The binder covers a patch of loops and strands on a thioredoxin-dependent peroxiredoxin from Bacillota, an enzyme that reduces peroxides. The surface mixes charged side chains, nonpolar ones and exposed backbone, and a 67-residue helical minibinder lies across it. All structures and binding effects here are computed, and none should be taken as an experimental result.

Target: MNYDFNLYSSQREGVSLENYKGKKLVLYFYPKDNTPGCTMEAIEFGELYDEFKKLDVEVVGISRDGVKSHKNFTAKHNLPFELLSDKDREISGQYGLLSPTKMYGKDAIKTERATFIFDEESNMIKEFRNVKPAGHAQEVLDYLKSLE

Starting binder: DYSELNAAFGRLRRVAASGEGRDPAAVERAFEPFFEIAVALDPEDITPEVRRQMDEARRIIDAVRAR

Backbone model:
């Protein structure tokens, strides 16, 4: 499976898996900035970020929101990590996270909350699917500690 | 954080109650931001208040579509 991407982020342009080589990467997909679950998940990753850094692990979030939204969301909650803009949900689709749904008699596409862990050579080594926001950052940290 | 959902709901209600609310397209356009947020909510975040907003938004859009 090709997991690579080339996306703008809250911090820079043209970000791919290559930019994270040399460190493990936690890439977490969430539906939308400034919703309760996404805010909780982001804050919990932020609170544990120093623990991830001690393990030489980078944390990166990804959603369909634009760069401006990501910058505002980051600033509002003092998030210490990068947020990738997948505006057309091309990368979310590539990862198999999109499902058709219907609400109010209207077709929609729902994005699954999921987290993928890549090793220092950008190989995918773990995936968490159907993620619940509360406690997930600790769940990911516990997994990473188990590898040591 | 429900601030964006609440703002989108407020805008939908204001448009629906205004002179613009006689235009179905205007109400549908105001509904879109609320719809996008509602689709993105985790089930656990659908509180009784959120459910009331979703029910009212449904009534507004159904009334417009029935015209």
């Amino acid at each position: 499976m090709n997991y690579d991407f080339n996306l703008y982020s809250s911090q820079r342009e043209g970000v791919s898996l290559e930019n994270y080589k040399g460190k493990k990467l936690v890439l977490y997909f969430y539906p939308k900035d400034n919703t309760p679950g996404c805010t909780m998940e982001a804050i919990e990753f932020g609170e544990l970020y120093d623990e991830f850094k001690k393990l030489d692990v980078e944390v990166v979030g990804i959603s369909r929101d634009g760069v401006k939204s990501h910058k505002n969301f980051t600033a509002k909650h003092n998030l210490p990590f990068e947020l990738l803009s997948d505006k057309d949900r091309e990368i979310s689709g590539q990862y198999g996270l999109l499902s058709p749904t219907k609400m109010y008699g209207k077709d929609a596409i729902k994005t699954e909350r999921a987290t993928f862990i890549f090793d220092e050579e950008s190989n995918m080594i773990k995936e968490f699917r159907n993620v619940k926001p509360a406690g997930h950052a600790q769940e990911v940290l516990d997994y990473l500690k188990s590898l040591e | 954080d429900y601030s964006e959902l609440n703002a989108a709901f407020g805008r939908l209600r204001r448009v629906a109650a205004s002179g613009e609310g006689r235009d179905p397209a205007a109400v549908e356009r105001a509904f879109e931001p609320f719809f996008e947020i509602a689709v993105a909510l985790d089930p656990e975040d659908i509180t009784p208040e959120v459910r009331r907003q979703m029910d009212e938004a449904r009534r507004i859009i159904d009334a417009v579509r029935a015209r």

Substitutions are always in the binder. Each mutant is built on, and compared with, the current lead, which at first is the starting design.

Met54, in helix 3, packs against target Met103 and makes a backbone hydrogen bond to Tyr104. If only gains in binding count, does Met54→Asp qualify?

Prediction: It doesn't; binding goes down. Aspartate touches and hydrogen-bonds to target Tyr104 but loses Met103. A short, charged side chain is probably a poor neighbor for that nonpolar residue.

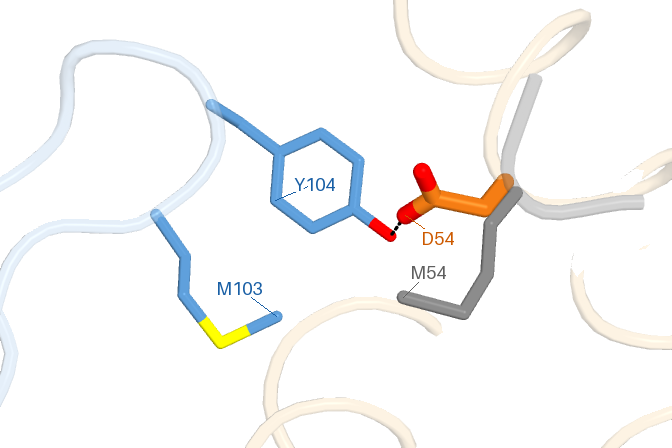
Met54→Asp beside target Met103 and Tyr104, with the old side chain gray, the new one orange and target residues blue. Throughout, dashed lines are the polar contacts of just the one model drawn; a bond that most other predictions lack is treated as absent in the text.

Ser3, in helix 1, only grazes target Lys76. How would binding shift with Ser3→Trp?

Prediction: It would probably not shift. Despite small contact gains elsewhere, the large ring itself still only brushes Lys76, so the lead stays.

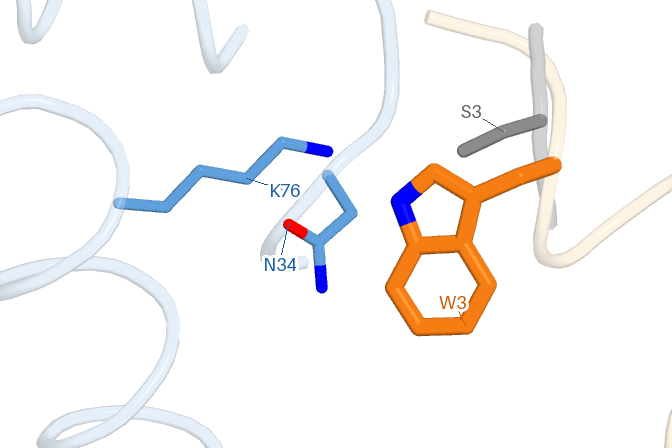
Ser3→Trp with target Asn34 and Lys76.

Val39, in helix 2, rests on target Met103 and Ala108, and its backbone hydrogen-bonds to Lys110. Leu41, in the following loop, skims target Pro36 and Lys110. Is Val39→Ala + Leu41→Arg expected to increase affinity?

Prediction: No; a large decrease is expected. The mutant cannot be placed reliably on the target. Lost valine packing or a new positive charge near Lys110 could be responsible.

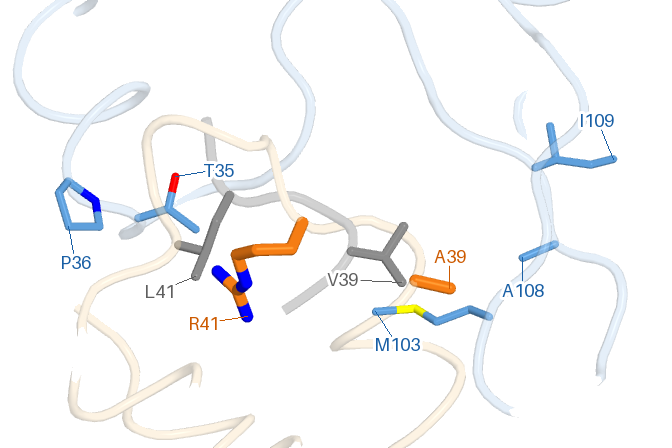
Val39→Ala + Leu41→Arg with target Thr35, Pro36, Met103, Ala108 and Ile109.

Phe34, in helix 2, lightly touches target Tyr104. Does Phe34→Ile make the cut as an improvement?

Prediction: It doesn't; binding is flat. Isoleucine finds no lasting contact, and binder Phe35 and Met54 lose some of theirs. The ring seems to contribute little here.

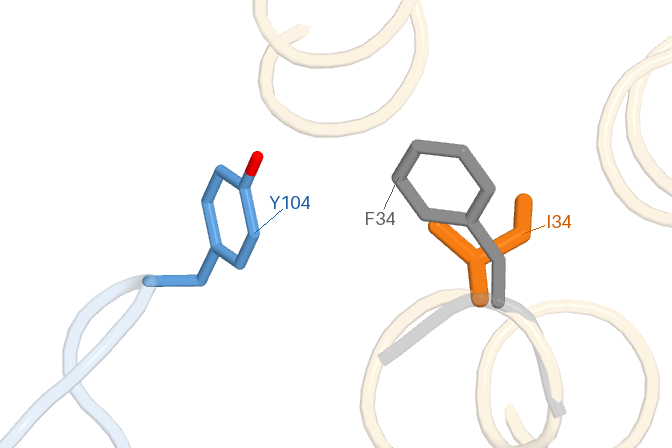
Phe34→Ile with target Tyr104.

Asp1, at the N-terminus, touches target Thr39 and forms a salt bridge with Lys76. Asp42, in the loop after helix 2, pairs with target Arg113 and leans on Pro133. What would Asp1→Thr + Asp42→Ile do to binding?

Prediction: It would likely weaken. Threonine only skims the surface, while isoleucine keeps just Pro133. Both salt bridges vanish together, so neither can be singled out as the cause.

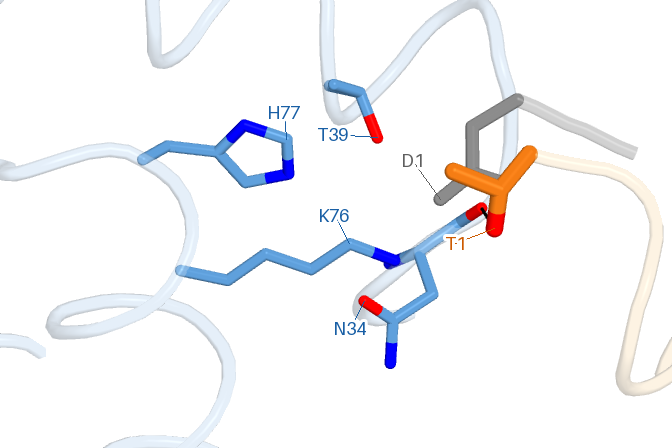
Asp1→Thr with target Asn34, Thr39, Lys76 and His77.

In helix 2, Phe35 lies against target Met103, Tyr104, Lys106 and Ala108, while Ala40 touches target Lys32. Should Phe35→Arg + Ala40→Glu raise affinity?

Prediction: Yes, an increase is expected, and this becomes the current lead. Arg35 keeps much of the packing and hydrogen-bonds to the backbone of target Met103 and Asp107, despite the like charge of nearby Lys106. Glu40 forms a salt bridge with target Arg89, hydrogen-bonds to Thr111's side chain and backbone, and packs against Pro31 and Lys110. Both long side chains reach polar partners their predecessors could not use, and either or both may explain the gain.

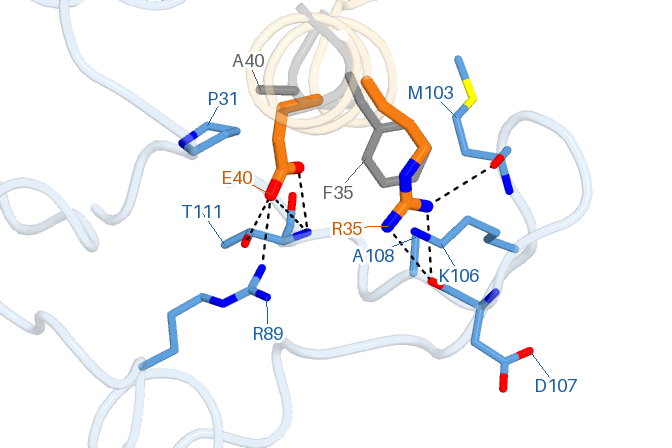
Phe35→Arg + Ala40→Glu with target Pro31, Arg89, Met103, Lys106, Asp107, Ala108 and Thr111.

Ala38, also in helix 2, just reaches target Met103. Does Ala38→Val earn a place by improving binding?

Prediction: It does; binding goes up, and Val38 joins the lead. Valine packs against Met103, its extra methyl groups probably filling space that alanine left open.

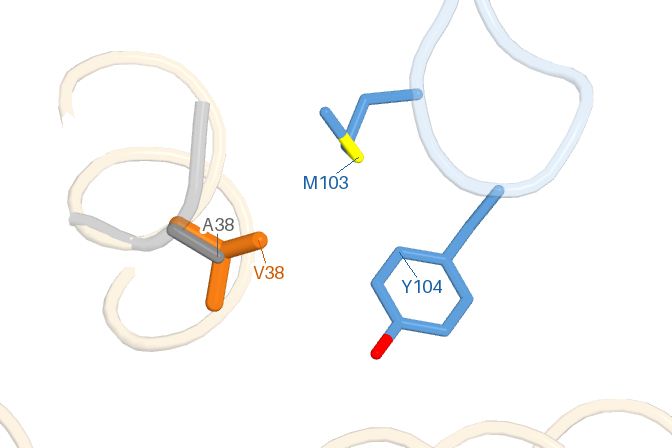
Ala38→Val with target Met103 and Tyr104.

Glu28, earlier in helix 2, makes glancing contact with target Lys106. How would binding respond to Glu28→Gln?

Prediction: It would likely weaken. Glutamine has no persistent contact, and binder Arg65 loses its hydrogen bond to target Tyr104's backbone. Since the shape hardly changes, the negative charge may have been attracting Lys106 from a distance.

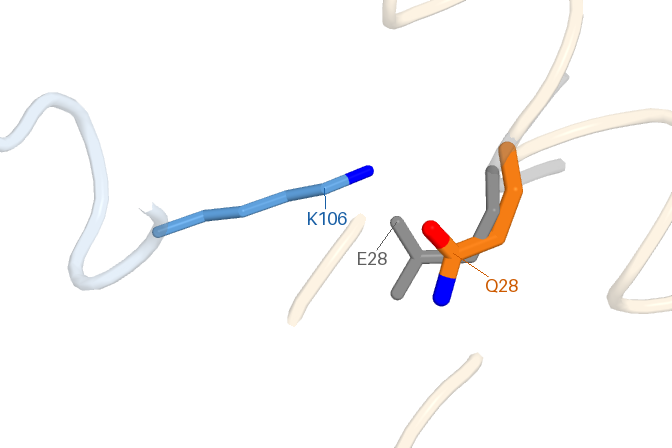
Glu28→Gln with target Lys106.

Val39 now packs against target Met103 and keeps its backbone bond to Lys110, while Glu40 engages target Arg89 and Thr111. Is Val39→Ile + Glu40→Asp expected to increase affinity?

Prediction: No; a decrease is expected. Isoleucine adds packing with target Ala108 and Lys110, but aspartate loses Arg89 and the bond to Thr111's side chain. Being one carbon shorter, it probably cannot reach them, though isoleucine may share the blame.

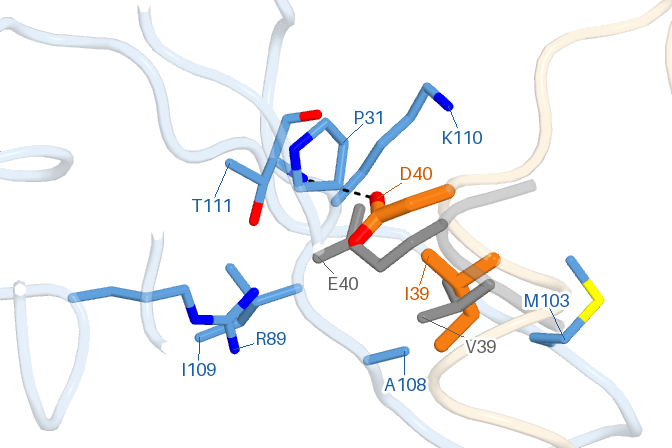
Val39→Ile + Glu40→Asp with target Pro31, Arg89, Met103 and Ala108 through Thr111.

Glu32, in helix 2, forms a salt bridge with target Lys106, and Arg58, in helix 3, lies against target Tyr104. Does Glu32→Ile + Arg58→Lys qualify as a gain?

Prediction: It doesn't; binding goes down. Lys58 still packs against Tyr104, but Ile32 has no stable contact and binder Arg35 separates from target Lys106. The missing salt bridge is the likelier cause.

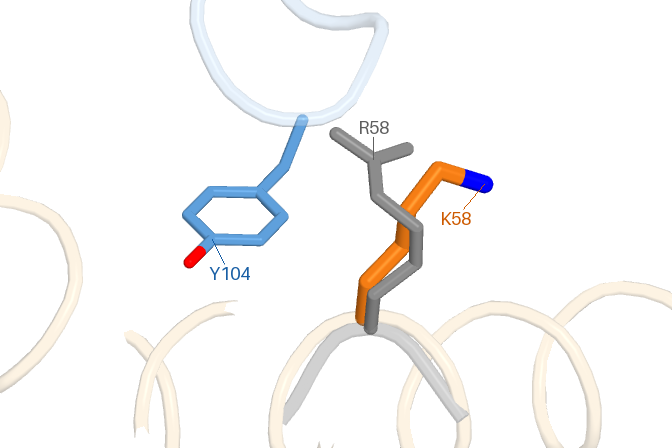
Arg58→Lys with target Tyr104.

Glu32 and Glu40 pair with target Lys106 and Arg89, respectively. How would binding shift with Glu32→Val + Glu40→Leu?

Prediction: It would likely weaken sharply. Valine makes no lasting contact, and leucine merely packs against target Pro31 and Lys32. Neither can form salt bridges or side-chain hydrogen bonds, and binder Arg35 also loses its hold on target Lys106.

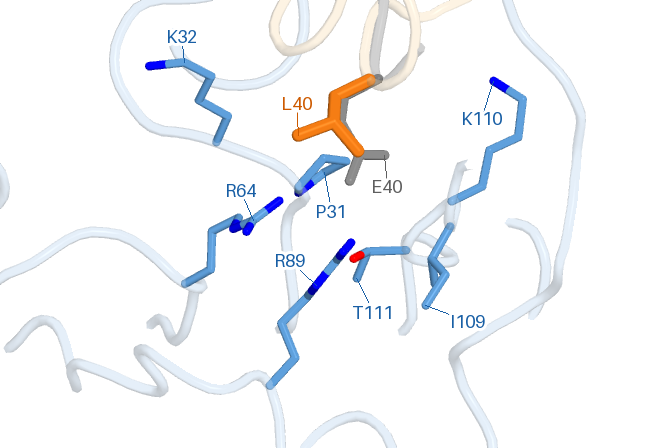
Glu40→Leu with target Pro31, Lys32, Arg64, Arg89, Ile109, Lys110 and Thr111.

Asp1 now touches target Asn34 and pairs with Lys76, while Leu41 skims target Pro36 and Lys110. Should Asp1→Trp + Leu41→Gln raise affinity?

Prediction: No; a large decrease is expected. Tryptophan finds no stable partner and glutamine only brushes Lys110. Binder Glu4 loses target Asn34, and binder Ile37 loses target Lys32. Both mutants that make Leu41 polar fare very poorly in the models, hinting that a nonpolar residue belongs there, but each carries another substitution.

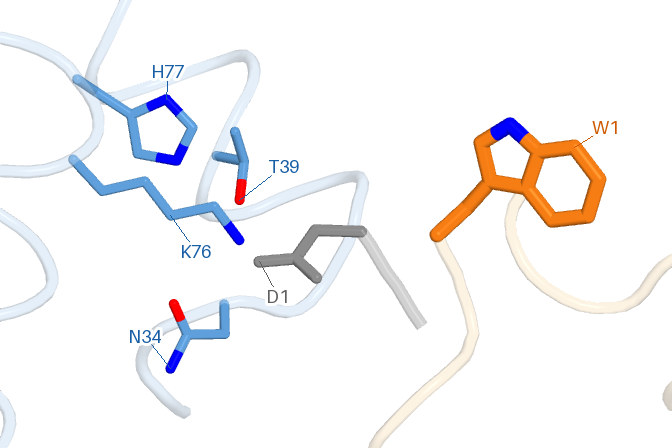
Asp1→Trp with target Asn34, Thr39, Lys76 and His77.

In the lead, Arg35 hydrogen-bonds to the backbone of target Met103, Lys106 and Asp107, and Glu40 holds target Arg89 and Thr111. Does Arg35→Gln + Glu40→Gln make the cut?

Prediction: It doesn't; binding goes down. Of those backbone bonds, Gln35 keeps only the one to Lys106. Gln40 bonds to the backbone of target Ile109 and Thr111 but has no salt bridge. Neutral amides appear to be only partial substitutes.

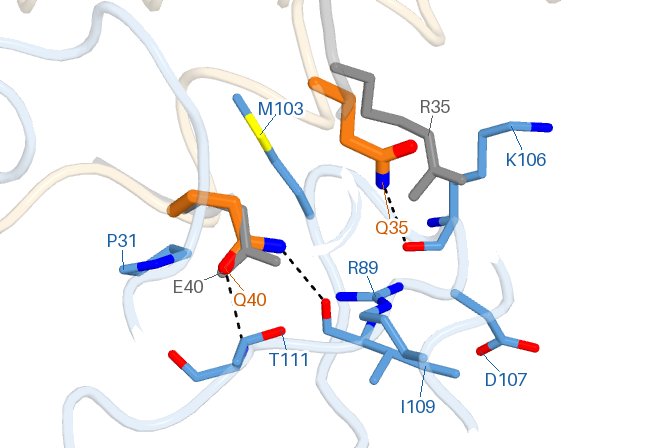
Arg35→Gln + Glu40→Gln with target Pro31, Arg89, Met103, Lys106, Asp107, Ile109 and Thr111.

Tyr2, near the N-terminus, rests on target Pro36, and Arg35 grips the target's backbone around Lys106. What would Tyr2→Met + Arg35→Met do to binding?

Prediction: It would likely weaken. Met2 still covers Pro36, and Met35 packs against target Met103 and Lys106 without hydrogen bonding. Those missing bonds may explain the drop, although binder Asp1 and Glu4 also lose target Asn34.

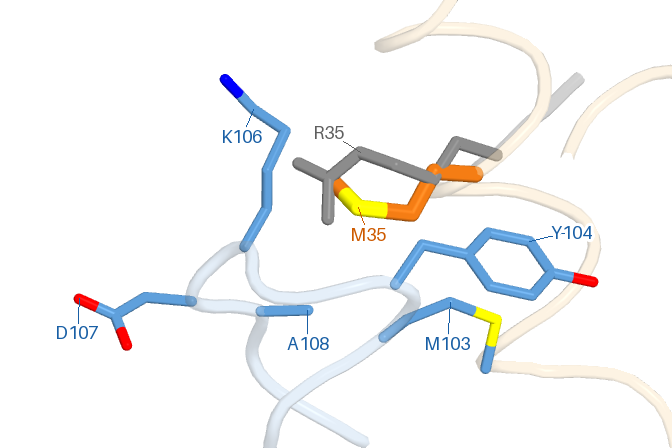
Arg35→Met with target Met103, Tyr104, Lys106, Asp107 and Ala108.

Arg35 both packs against and bonds to target Met103, while Glu40 reaches target Arg89. Is Arg35→Phe + Glu40→Asp expected to increase affinity?

Prediction: No; a decrease is expected. Phenylalanine recovers its original packing but makes no hydrogen bonds, and aspartate again misses Arg89. The restored ring apparently cannot offset the lost polar contacts.

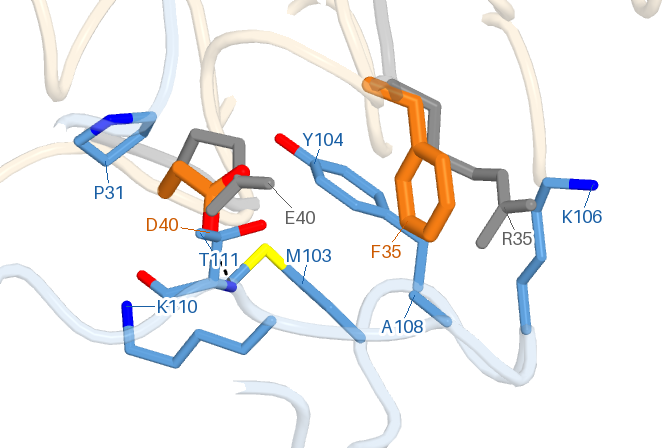
Arg35→Phe + Glu40→Asp with target Pro31, Met103, Tyr104, Lys106, Ala108, Lys110 and Thr111.

Asp1 contacts target Asn34 and Lys76, whereas Leu12, in helix 1, has no regular contact with the target. Does Asp1→Glu + Leu12→Phe qualify as a gain?

Prediction: It qualifies; binding goes up, and both substitutions enter the lead. Neither new residue touches the target consistently, so the contacts offer no clear explanation. Binder Phe34 does settle against target Tyr104, and the Lys76 salt bridge proves dispensable in this model.

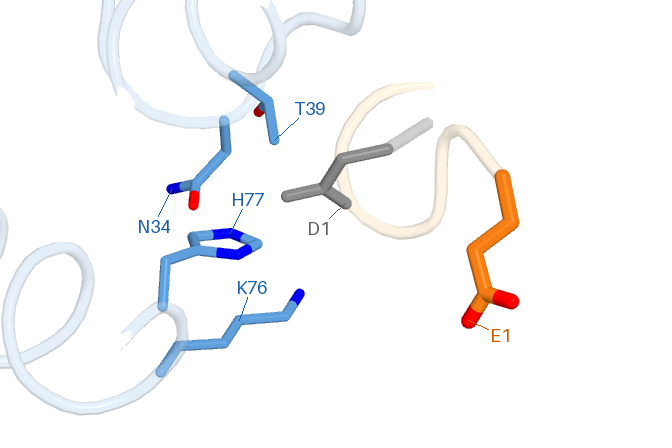
Asp1→Glu with target Asn34, Thr39, Lys76 and His77.

Arg35 retains its backbone partners and packs against target Met103 and Tyr104. How would binding shift with Arg35→Lys?

Prediction: It would likely weaken sharply. Lysine packs against Met103 but bonds only to target Asp107's backbone, and binder Glu32 loses its salt bridge to target Lys106. With the charge unchanged, the difference probably lies in arginine's broad guanidinium group, which can donate hydrogen bonds in several directions.

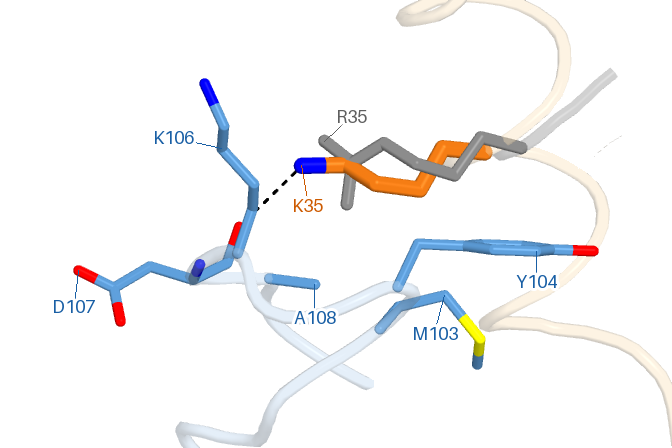
Arg35→Lys with target Met103, Tyr104, Lys106, Asp107 and Ala108.

Arg35 also holds its positive charge close to target Lys106 while bonding to that residue's backbone. Should Arg35→Ala raise affinity?

Prediction: No; a large decrease is expected. Alanine only grazes target Met103 and Tyr104, and binder Glu32, Phe34 and Val39 lose contacts too. Arginine's bonds and packing seem to far outweigh any repulsion.

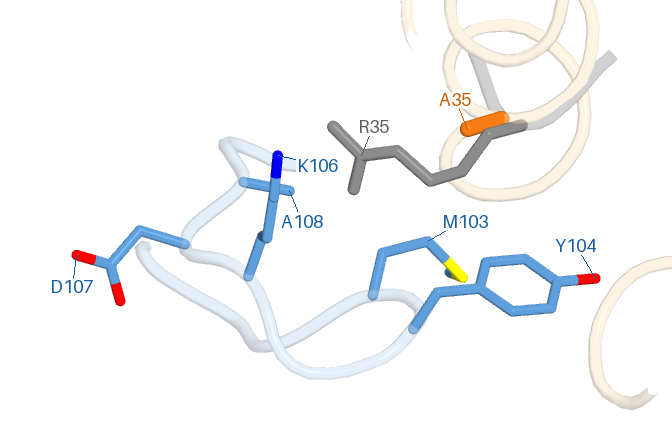
Arg35→Ala with target Met103, Tyr104, Lys106, Asp107 and Ala108.

Glu40 now pairs with target Arg64 as well as Arg89, and Arg35 spans the target's backbone from Met103 to Asp107. Does Arg35→Gly + Glu40→Gln make the cut?

Prediction: It doesn't; binding falls steeply. Glycine scarcely touches Met103 and may loosen the helix. Glutamine bonds to the backbone of target Ile109 and Thr111 but gives up the salt bridges.

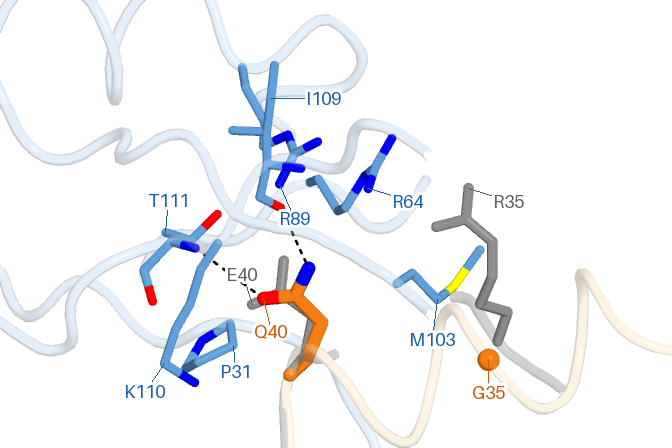
Arg35→Gly + Glu40→Gln with target Pro31, Arg64, Arg89, Met103, Ile109, Lys110 and Thr111.

The best design overall carries Asp1→Glu + Leu12→Phe + Phe35→Arg + Ala38→Val + Ala40→Glu. It is predicted to bind far better than the starting design, with a confidently modelled interface.

Final binder: EYSELNAAFGRFRRVAASGEGRDPAAVERAFEPFREIVVELDPEDITPEVRRQMDEARRIIDAVRAR

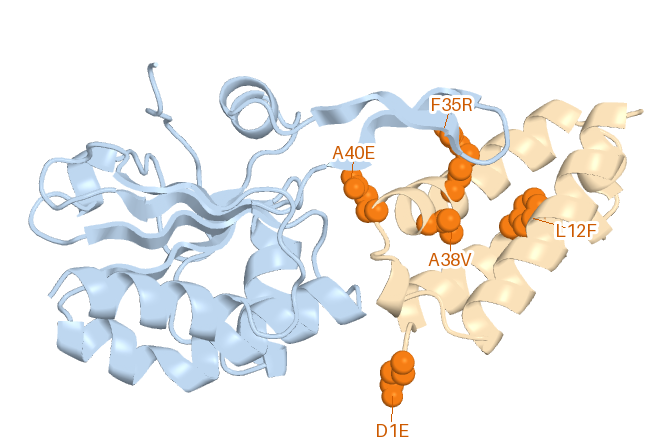
The final complex, with the target pale blue, the binder pale orange and side chains that differ from the start as orange spheres.

The predictions favor an interface carried by helix 2. The clearest preference is arginine at binder position 35, bonding to the backbone of target Met103, Lys106 and Asp107. Glutamate is favored at 40, with the length and charge to engage target Arg64, Arg89 and Thr111, although that position never changes alone. Valine at 38 packs against target Met103, as does the retained Val39.

Around this core, the models favor keeping acids at binder positions 28 and 32 near target Lys106, and methionine over aspartate at 54. With less certainty, they favor Asp42 opposite target Arg113 and a nonpolar residue at 41. Extra bulk at 3 brings no predicted benefit, and the gain from Glu1 with Phe12 remains unexplained. The changes to avoid are replacing Arg35, even with lysine, shortening or neutralizing Glu40, and trading the acids that face the target's lysines and arginines for nonpolar side chains.